Replacement by Replacement: A Nanobody Against a YokU Family Protein

The target is a YokU family protein from Bacillaceae, and the binder is a nanobody. Every structure and every binding effect described here is a computational inference, not an experimental observation.

Target sequence: MQCKWCNSVNAFDSLEPAYWELPDGTRAVEMKDVPSIKCPDCDMVYIEEDMIEKIETHLMLINTKNLGATFTFKEFMDQPTLLKKNYFALNENS

Starting nanobody sequence: QVQLQESGGGLVQAGGSLRLSCAASEHTSSIPMMGWFRQAPGKEREFVAAINWSGGRTYYADSVKGRFTISRDNAKRTQYLQMSSLKPEDTAVYYCAALAPLGSESSLVYREYWGQGTQVTVSS

The first mutant is Ala50Gly/Arg57Asp/Ser104Lys, with residues numbered sequentially along each chain. In the starting design, which is the first parent sequence, Ala50 in CDR2 rests against the target's Trp5. Arg57, also in CDR2, hydrogen-bonds to the backbone of the target's Asp41 and forms a salt bridge with its Asp43. Ser104 in CDR3 lies against Tyr19 on a target strand. Predicted binding is weaker, and the parent sequence stands. Gly50 makes only marginal contact with Trp5, Asp57 finds no lasting partner, and Lys104 still lies against Tyr19. A likely factor is charge: Asp57 puts a negative side chain where the target already has two.

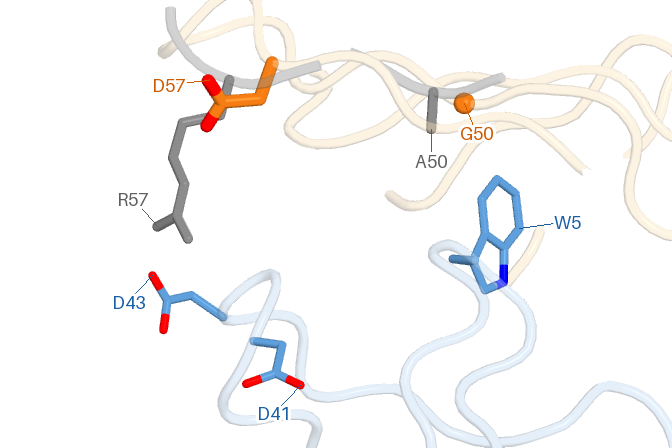
Close-up of Arg57Asp and Ala50Gly with target residues Trp5, Asp41 and Asp43; the old side chains are gray, the new ones orange and the target's residues blue. Only one of the repeated predictions is pictured each time, with dashes for its possible hydrogen bonds; the text goes by what most predictions agree on, which may be fewer bonds.

The next mutant, Leu102Phe/Tyr110Met, changes two CDR3 positions. Leu102 sits against the target's Trp20. Tyr110 covers the target's Met44, while its backbone pairs through hydrogen bonds with the backbones of Val45 and Ile47 on a target strand. The mutant underperforms the parent sequence in silico and is set aside. Phe102 actually reaches further, touching Trp20, Ile47 and Ile52. Met110 keeps both backbone hydrogen bonds but trades Met44 for Tyr46. Since contact at 102 grows, the loss of the aromatic ring at 110 is the likelier cause, though the pair is not separated.

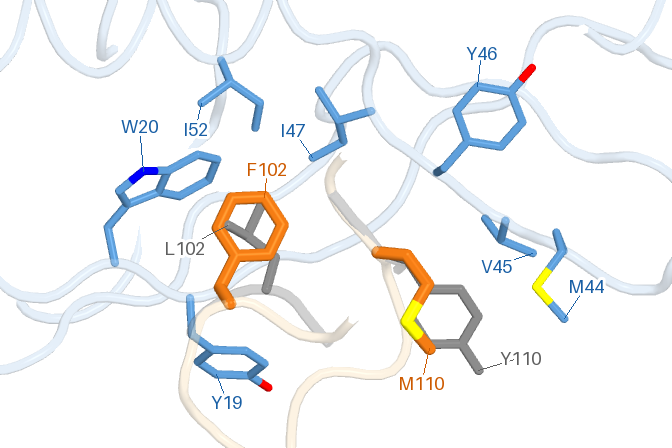
Close-up of Leu102Phe and Tyr110Met with target residues Tyr19, Trp20, Met44, Val45, Tyr46, Ile47 and Ile52.

Met34Leu/Leu99Ala/Leu108Arg follows. Met34 in CDR1 makes slight contact with the target's Trp5. Leu99 in CDR3 is more deeply engaged, against Trp5, Met44 and Tyr46, and Leu108, also in CDR3, just reaches Val45. The predicted effect is positive, so all three replacements are carried forward in a new parent sequence. Ala99 keeps only Trp5, Leu34 has no lasting contact, and Arg108 remains at the edge of Val45. Elsewhere, the binder's Phe47 gains Cys6 and its Glu112 gains packing against Glu49, but Arg57 loses its bonds to Asp41 and Asp43, and Glu112 its hydrogen bond to Trp5. These contacts do not explain the improvement, and no single replacement can be credited.

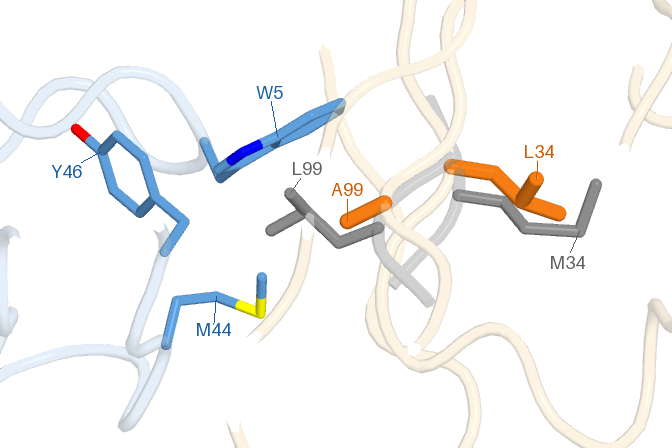
Close-up of Leu99Ala and Met34Leu with target residues Trp5, Met44 and Tyr46.

The mutant Tyr59His/Ala98Ile/Tyr110Trp is built on that new parent sequence. Tyr59 in CDR2 lies against the target's Cys6 and Cys42, Ala98 in CDR3 sits at the margin of Trp5, and Tyr110 plays the same role as before. Predicted affinity is much lower, and the parent sequence is kept. His59 loses Cys42, and Ile98 is as marginal as Ala98. Trp110 packs against Met44 and Val45, but its backbone now bonds only to Val45. Ser104 and Ser107 gain contacts with Tyr19 that do not compensate. The larger ring at 110 may disturb the pairing with the target strand.

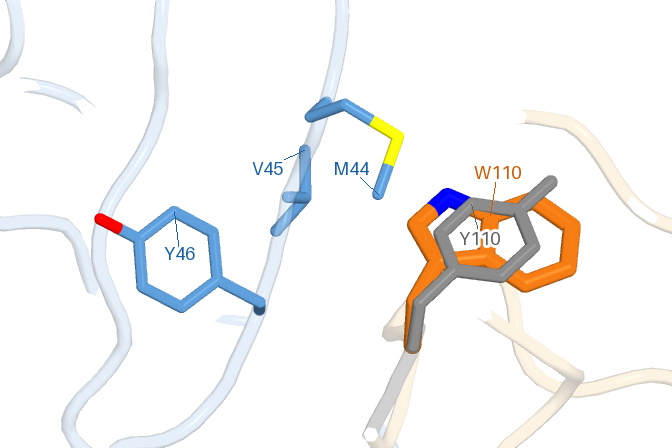
Close-up of Tyr110Trp with target residues Met44, Val45 and Tyr46.

In Val109Leu/Arg111Lys, both positions are in CDR3. Val109 packs against the target's Glu16 and Ile47. Arg111 forms salt bridges with Glu49 and Glu56 on a target helix and rests on Ile52. The predicted effect is negative, and neither replacement is retained. Leu109 shifts to Val34, Val45, Tyr46 and Ile47, so apolar contact is not lacking there. Lys111 keeps Ile52 but makes neither salt bridge, even though it carries the same positive charge. That loss is the more plausible reason, with the caveat that the two changes arrive together.

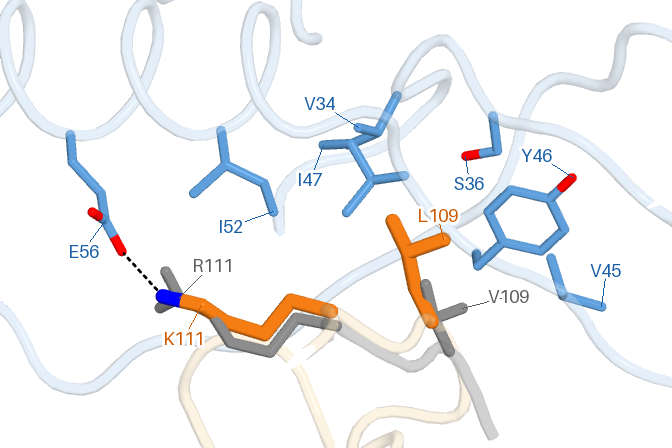
Close-up of Val109Leu and Arg111Lys with target residues Val34, Ser36, Val45, Tyr46, Ile47, Ile52 and Glu56.

Leu102Met/Val109Ser returns to two familiar places: Leu102 against Trp20, and Val109 against Glu16 and Ile47. In silico the mutant falls far short of the parent sequence, which remains in place. Met102 touches Trp20 and adds Ile52. Ser109 uses its side chain to hydrogen-bond to the backbone of the target's Pro17 and rests on Ala18, but it no longer meets Ile47. A small polar side chain probably serves this partly apolar spot less well than valine does.

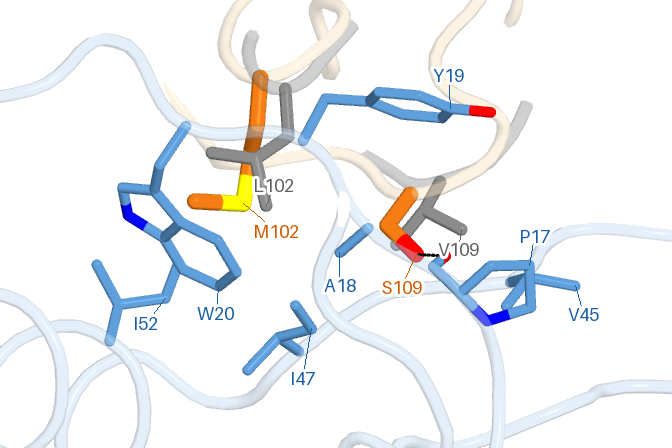
Close-up of Val109Ser and Leu102Met with target residues Pro17, Ala18, Tyr19, Trp20, Val45, Ile47 and Ile52.

The mutant Tyr59Gln/Glu112Asp pairs a CDR2 change with one near the end of CDR3. Tyr59 covers Cys6 and Cys42. Glu112 packs against the target's Lys4 and Glu49 and forms a salt bridge with Lys4, although its negative charge also lies close to that of Glu49. Predicted binding is far weaker, and the parent sequence carries on unchanged. Gln59 retains Cys6 alone. Asp112 keeps the salt bridge and the unfavorable proximity to Glu49 but loses the packing there. The missing aromatic ring at 59 may account for part of the drop.

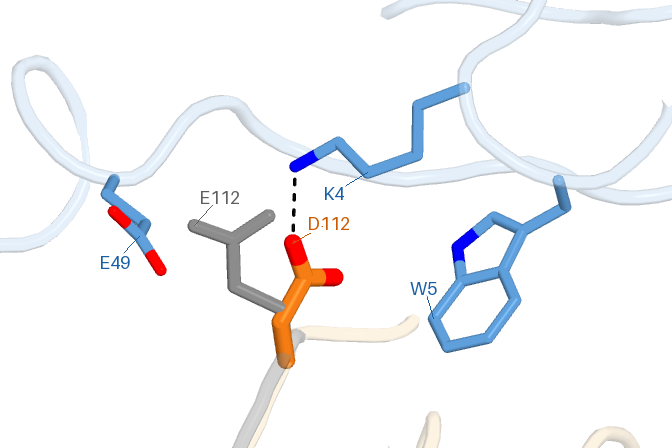
Close-up of Glu112Asp with target residues Lys4, Trp5 and Glu49.

Gly35Ile/Ala99Ser alters Gly35 in CDR1, which sits at the fringe of the target's Trp5, and Ala99 in CDR3, which packs against the same residue. The mutant is predicted to bind much more weakly, and it is discarded. The model offers no dependable arrangement of this complex, so new contacts cannot be described. Isoleucine is far bulkier than glycine and serine is more polar than alanine; either difference could matter, but the contacts cannot say which.

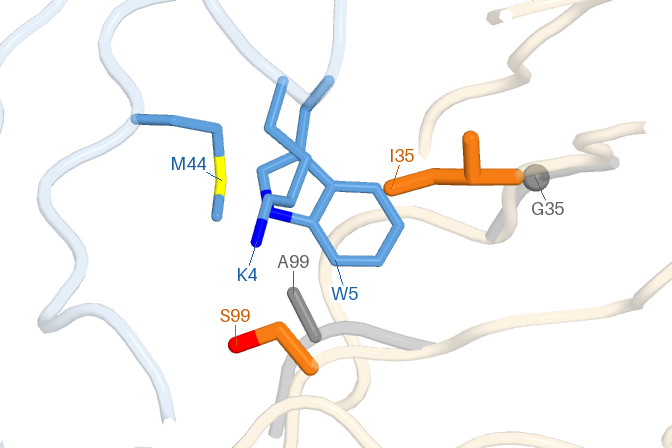
Close-up of Ala99Ser and Gly35Ile, with the mutant laid onto the earlier design's pose, and target residues Lys4, Trp5 and Met44.

In Gly103Leu/Tyr110Trp, Gly103 in CDR3 lies at the edge of the target's Tyr19, and Tyr110 again joins Met44 to the backbones of Val45 and Ile47. The predicted effect is strongly negative, so the parent sequence holds. Leu103 finds Trp20, and Trp110 still covers Met44, but both backbone hydrogen bonds at 110 are gone. Arg57 regains its bond to the backbone of Asp41, Arg108 reaches Pro17, and Val109 reaches Ala18, without rescuing the design. Losing the strand pairing is the likeliest explanation.

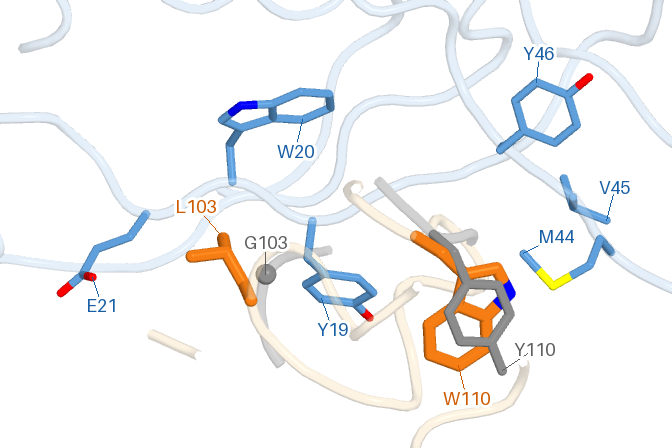
Close-up of Tyr110Trp and Gly103Leu with target residues Tyr19, Trp20, Glu21, Met44, Val45 and Tyr46.

Leu102Tyr/Glu112Thr acts on both flanks of CDR3. Leu102 touches only Trp20, while Glu112 combines its salt bridge to Lys4 with an awkward closeness to Glu49. The mutant outperforms its parent in silico, and both replacements are adopted into a new parent sequence. Tyr102 spans Trp20, Ile47 and Ile52. Thr112 hydrogen-bonds to Lys4 and packs against Trp5. Ala50 packs against Trp5 again, and Ser104 now bonds to the backbone of Tyr19 through both its own backbone and its side chain. Removing a negative charge from beside Glu49 probably helps, but the pair shares the credit.

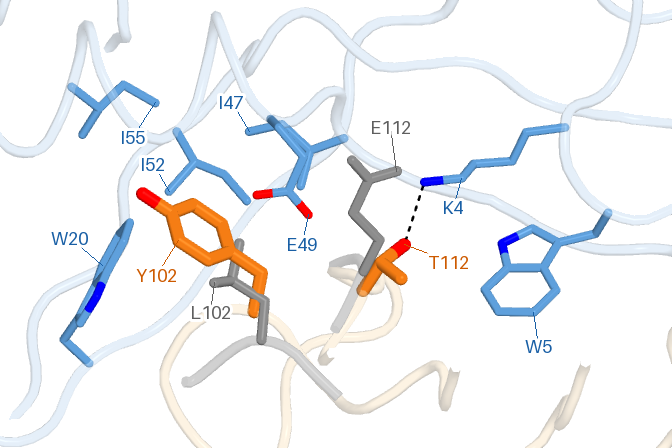
Close-up of Leu102Tyr and Glu112Thr with target residues Lys4, Trp5, Trp20, Ile47, Glu49, Ile52 and Ile55.

On this updated background, Tyr59Arg/Arg111Lys replaces the Tyr59 that covers Cys6 and Cys42, and the Arg111 that packs on Ile52 and pairs with Glu56. Predicted affinity is lower, and the parent sequence is retained. Arg59 keeps both cysteines and adds a side-chain hydrogen bond to the backbone of Asp41. Lys111 keeps Ile52 but not the salt bridge. Met33 also loses Cys42, and Ala50 loses Trp5. As the contacts made by residue 59 itself are not reduced, the lost salt bridge is a reasonable suspect.

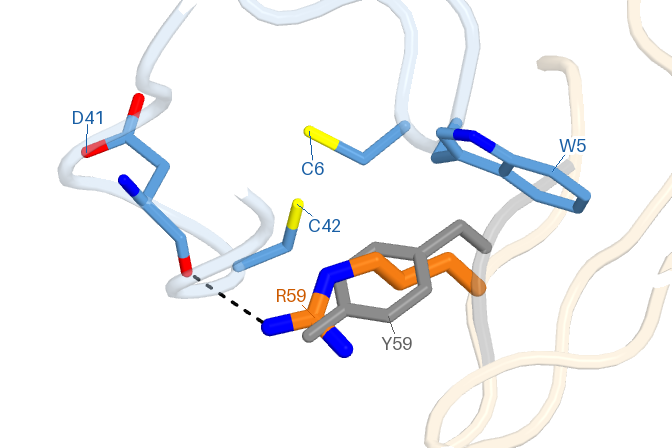
Close-up of Tyr59Arg with target residues Trp5, Cys6, Asp41 and Cys42.

Ala50Asp/Tyr59Leu changes two neighbors within CDR2: Ala50, against Trp5, and Tyr59, against Cys6 and Cys42. The mutant does far worse than the parent sequence in the predictions and goes no further. Asp50 packs against Trp5 and hydrogen-bonds to it, yet Leu59 has little more than a passing contact with Cys6. Pro32 and Met33 both come away from Met44. Leucine is apolar but lacks tyrosine's broad ring, which may be why the cysteines are left poorly covered.

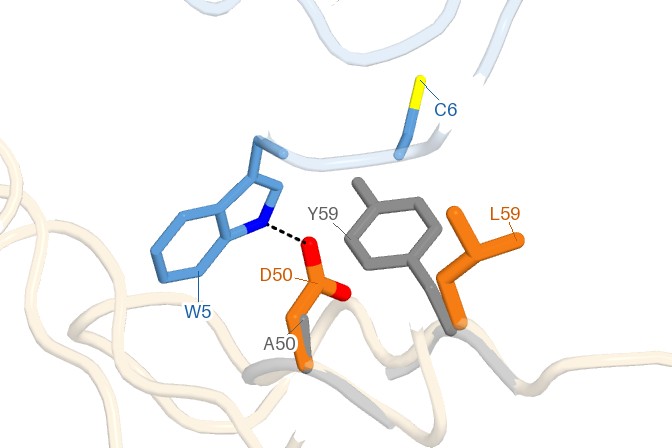
Close-up of Tyr59Leu and Ala50Asp, with the old binder laid onto the new pose, and target residues Trp5 and Cys6.

Ser106Tyr/Ser107Asp sits at the tip of CDR3. Ser106 is marginal to the target's Tyr19, whereas the side chain of Ser107 hydrogen-bonds to that residue's backbone. Predicted binding is weaker, and the parent sequence is unchanged. Tyr106 has no steady partner, and Asp107 packs against Tyr19 without the hydrogen bond. Both of Ser104's bonds to the Tyr19 backbone disappear too, and Tyr102 drops Ile47. The loss of this group of hydrogen bonds is a plausible cause.

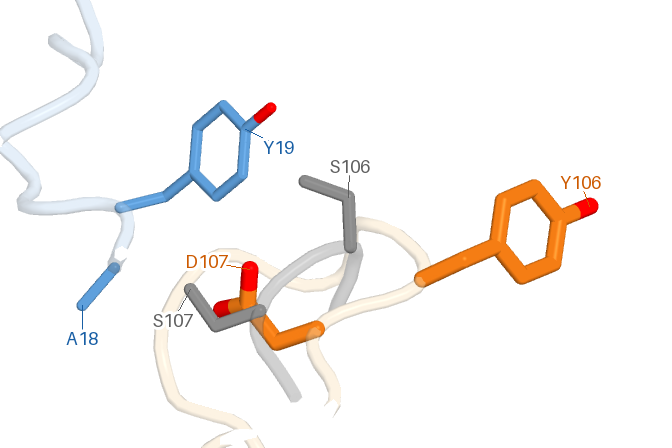
Close-up of Ser107Asp and Ser106Tyr with target residues Ala18 and Tyr19.

Met33Ile/Ala97Gly affects the center of the interface. Met33 in CDR1 packs against the target's Trp5, Cys42 and Met44, and Ala97 in CDR3 also meets Trp5. The predicted loss is large, and the mutant is rejected. No reliable pose emerges, so the contacts give no direct explanation. Both new residues are smaller or differently shaped than the old ones, which could leave Trp5 less well covered.

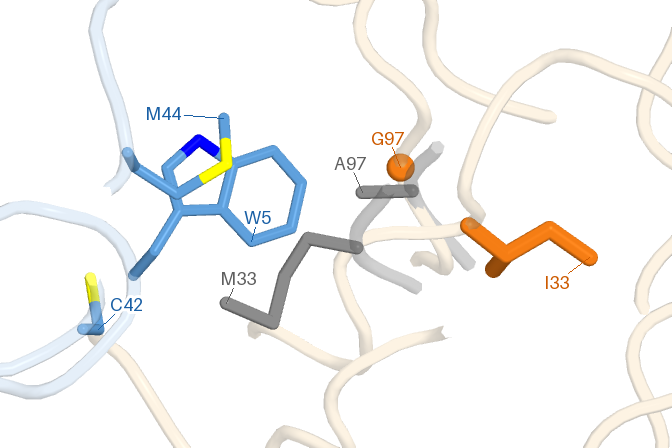
Close-up of Met33Ile and Ala97Gly, with the mutant laid onto the earlier design's pose, and target residues Trp5, Cys42 and Met44.

Ala99Leu/Tyr102Leu/Thr112Glu restores the starting residues at three CDR3 positions. Ala99 packs against Trp5; Tyr102 spans Trp20, Ile47 and Ile52; Thr112 bonds to Lys4 and packs against Trp5. The mutant underperforms in silico, leaving the parent sequence in place. Leu99 regains Met44 and Tyr46, and Glu112 regains its salt bridge to Lys4 and its hydrogen bond to Trp5. Leu102, however, loses Ile47, and Ser104 and Ser107 lose their bonds to the Tyr19 backbone. Those lost bonds may outweigh the local gains.

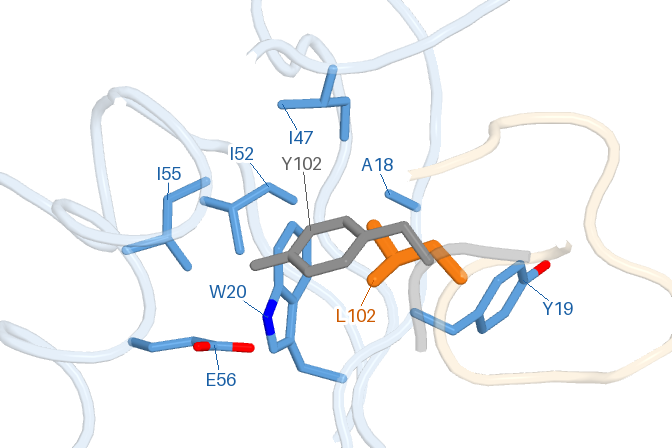
Close-up of Tyr102Leu with target residues Ala18, Tyr19, Trp20, Ile47, Ile52, Ile55 and Glu56.

In Ser29Leu/Met33Arg/Tyr102Gly, Ser29 in CDR1 has no steady target contact, while Met33 and Tyr102 hold the positions just described. The predicted effect is negative, and the parent sequence persists. Leu29 remains without contact. Arg33 keeps all three of methionine's partners and adds a side-chain hydrogen bond to the backbone of Cys42. Gly102 merely brushes Tyr19. With no side chain to cover Trp20, Ile47 and Ile52, glycine is the probable weak point.

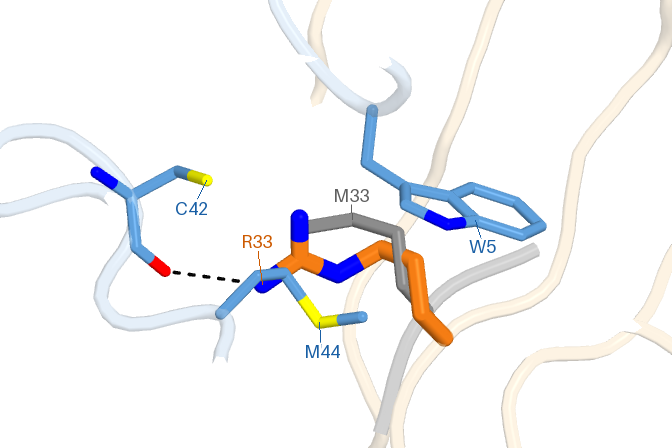
Close-up of Met33Arg with target residues Trp5, Cys42 and Met44.

Tyr102Arg/Ser106Arg introduces two positive charges into CDR3, one in place of the tyrosine over Trp20, Ile47 and Ile52, the other in place of the serine at the edge of Tyr19. Predicted affinity is far lower, and the parent sequence remains. Arg102 packs against Trp20 and forms a salt bridge with Glu56 but gives up both isoleucines. Arg106 packs against Tyr19, while Ser104 and Ser107 lose their hydrogen bonds there. A charged side chain is likely a poor substitute for an aromatic one over this apolar patch.

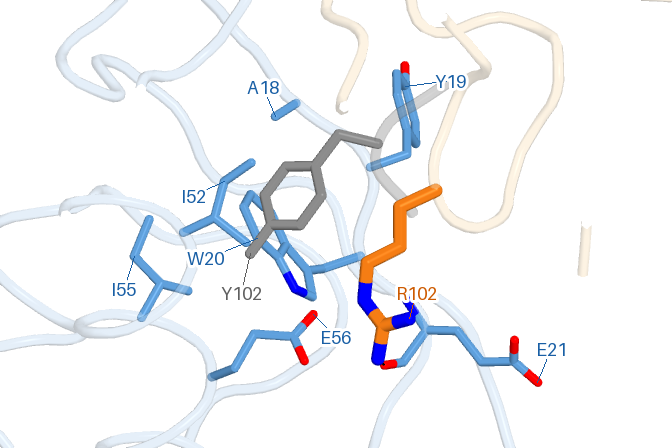
Close-up of Tyr102Arg with target residues Ala18, Tyr19, Trp20, Glu21, Ile52, Ile55 and Glu56.

Leu34Ile/Ala99Ile/Tyr110Leu alters Leu34, marginal to Trp5; Ala99, packed against Trp5; and Tyr110, with its Met44 contact and two backbone bonds. The mutant is predicted to be much the weaker binder, and the parent sequence stays. The whole pose changes: Ile99 moves to Glu56, Leu59 and Met60, while Leu110 packs against Ile55 and Glu56 and pairs through its backbone with Tyr19 and Glu21. The original placement may depend on the tyrosine at 110, but three simultaneous changes leave this open.

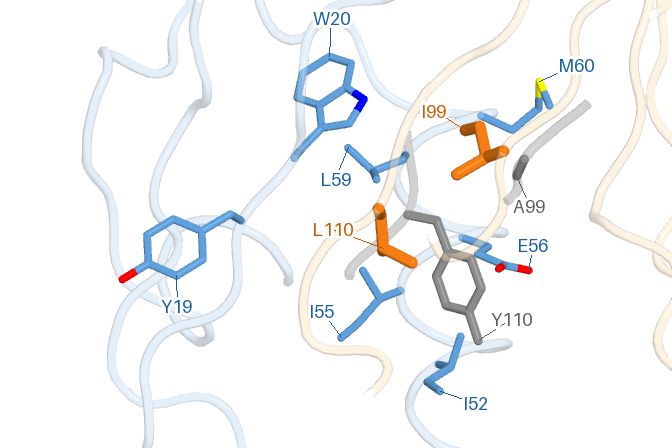
Close-up of Tyr110Leu and Ala99Ile, with the old binder laid onto the new pose, and target residues Tyr19, Trp20, Ile52, Ile55, Glu56, Leu59 and Met60.

Ser104Thr/Ser107Val/Val109Tyr covers three CDR3 residues. Ser104 and Ser107 hydrogen-bond to the backbone of Tyr19, and Val109 packs against Ala18, Val45, Tyr46 and Ile47. The predicted effect is strongly negative, and the parent sequence is kept. The model gives no trustworthy placement, so the new contacts are unknown. Valine's side chain cannot form the hydrogen bond that Ser107 makes, which may contribute.

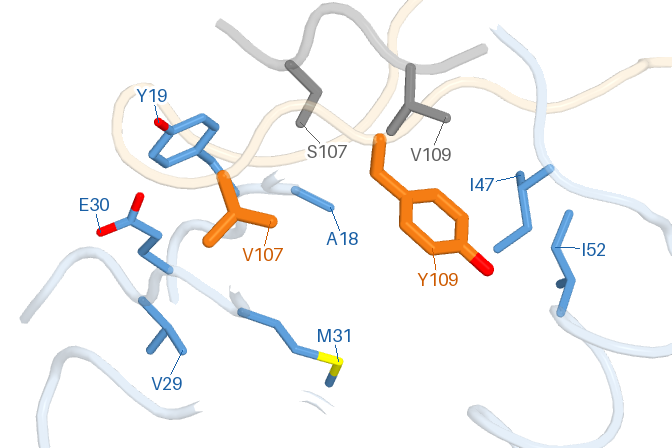
Close-up of Val109Tyr and Ser107Val, with the mutant laid onto the earlier design's pose, and target residues Ala18, Tyr19, Val29, Glu30, Met31, Ile47 and Ile52.

The best design overall is thus the Leu102Tyr/Glu112Thr mutant, which also carries Met34Leu, Leu99Ala and Leu108Arg. Its predicted binding is far stronger than that of the starting nanobody.

Final nanobody sequence: QVQLQESGGGLVQAGGSLRLSCAASEHTSSIPMLGWFRQAPGKEREFVAAINWSGGRTYYADSVKGRFTISRDNAKRTQYLQMSSLKPEDTAVYYCAAAAPYGSESSRVYRTYWGQGTQVTVSS

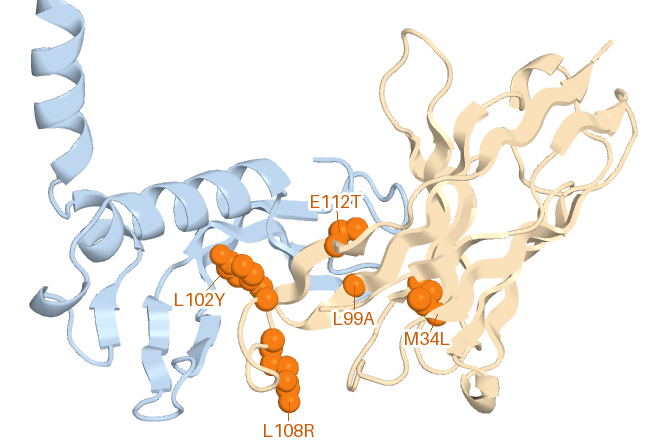
The whole final complex, with the target pale blue, the binder pale orange and the side chains that differ from the start shown as orange spheres.

What the predictions favor for this target is a mostly apolar, closely fitted surface, with a few polar contacts at its edges. Around the target's Trp5, Cys6, Cys42 and Met44, they favor methionine at 33, small alanines at 50, 97 and 99, and an aromatic tyrosine at 59. None of the four substitutes at 59 succeeds, although each is tested alongside another change. Against the target strand from Met44 to Ile47, tyrosine at 110 is preferred to methionine, leucine or tryptophan, and valine at 109 to leucine, serine or tyrosine.

Over Trp20, Ile47 and Ile52, tyrosine at 102 is the favored choice. Phenylalanine makes the same contacts in a weaker mutant, but there the change at 110 clouds the comparison. Serines at 104 and 107 suit the Tyr19 backbone, and arginine at 111 suits Ile52 and Glu56 better than lysine does in both mutants that test it. At 112, threonine near Lys4 and Trp5 looks preferable to an acidic residue, which would sit close to Glu49.

The things to avoid are acidic side chains facing the target's own acids, glycine or charge at 102, and bulk or polarity where a small alanine meets Trp5. An added hydrogen bond or a wider contact is no guarantee, as several weaker mutants gain one or the other. Because every mutant combines replacements, these remain preferences to test singly, not settled rules.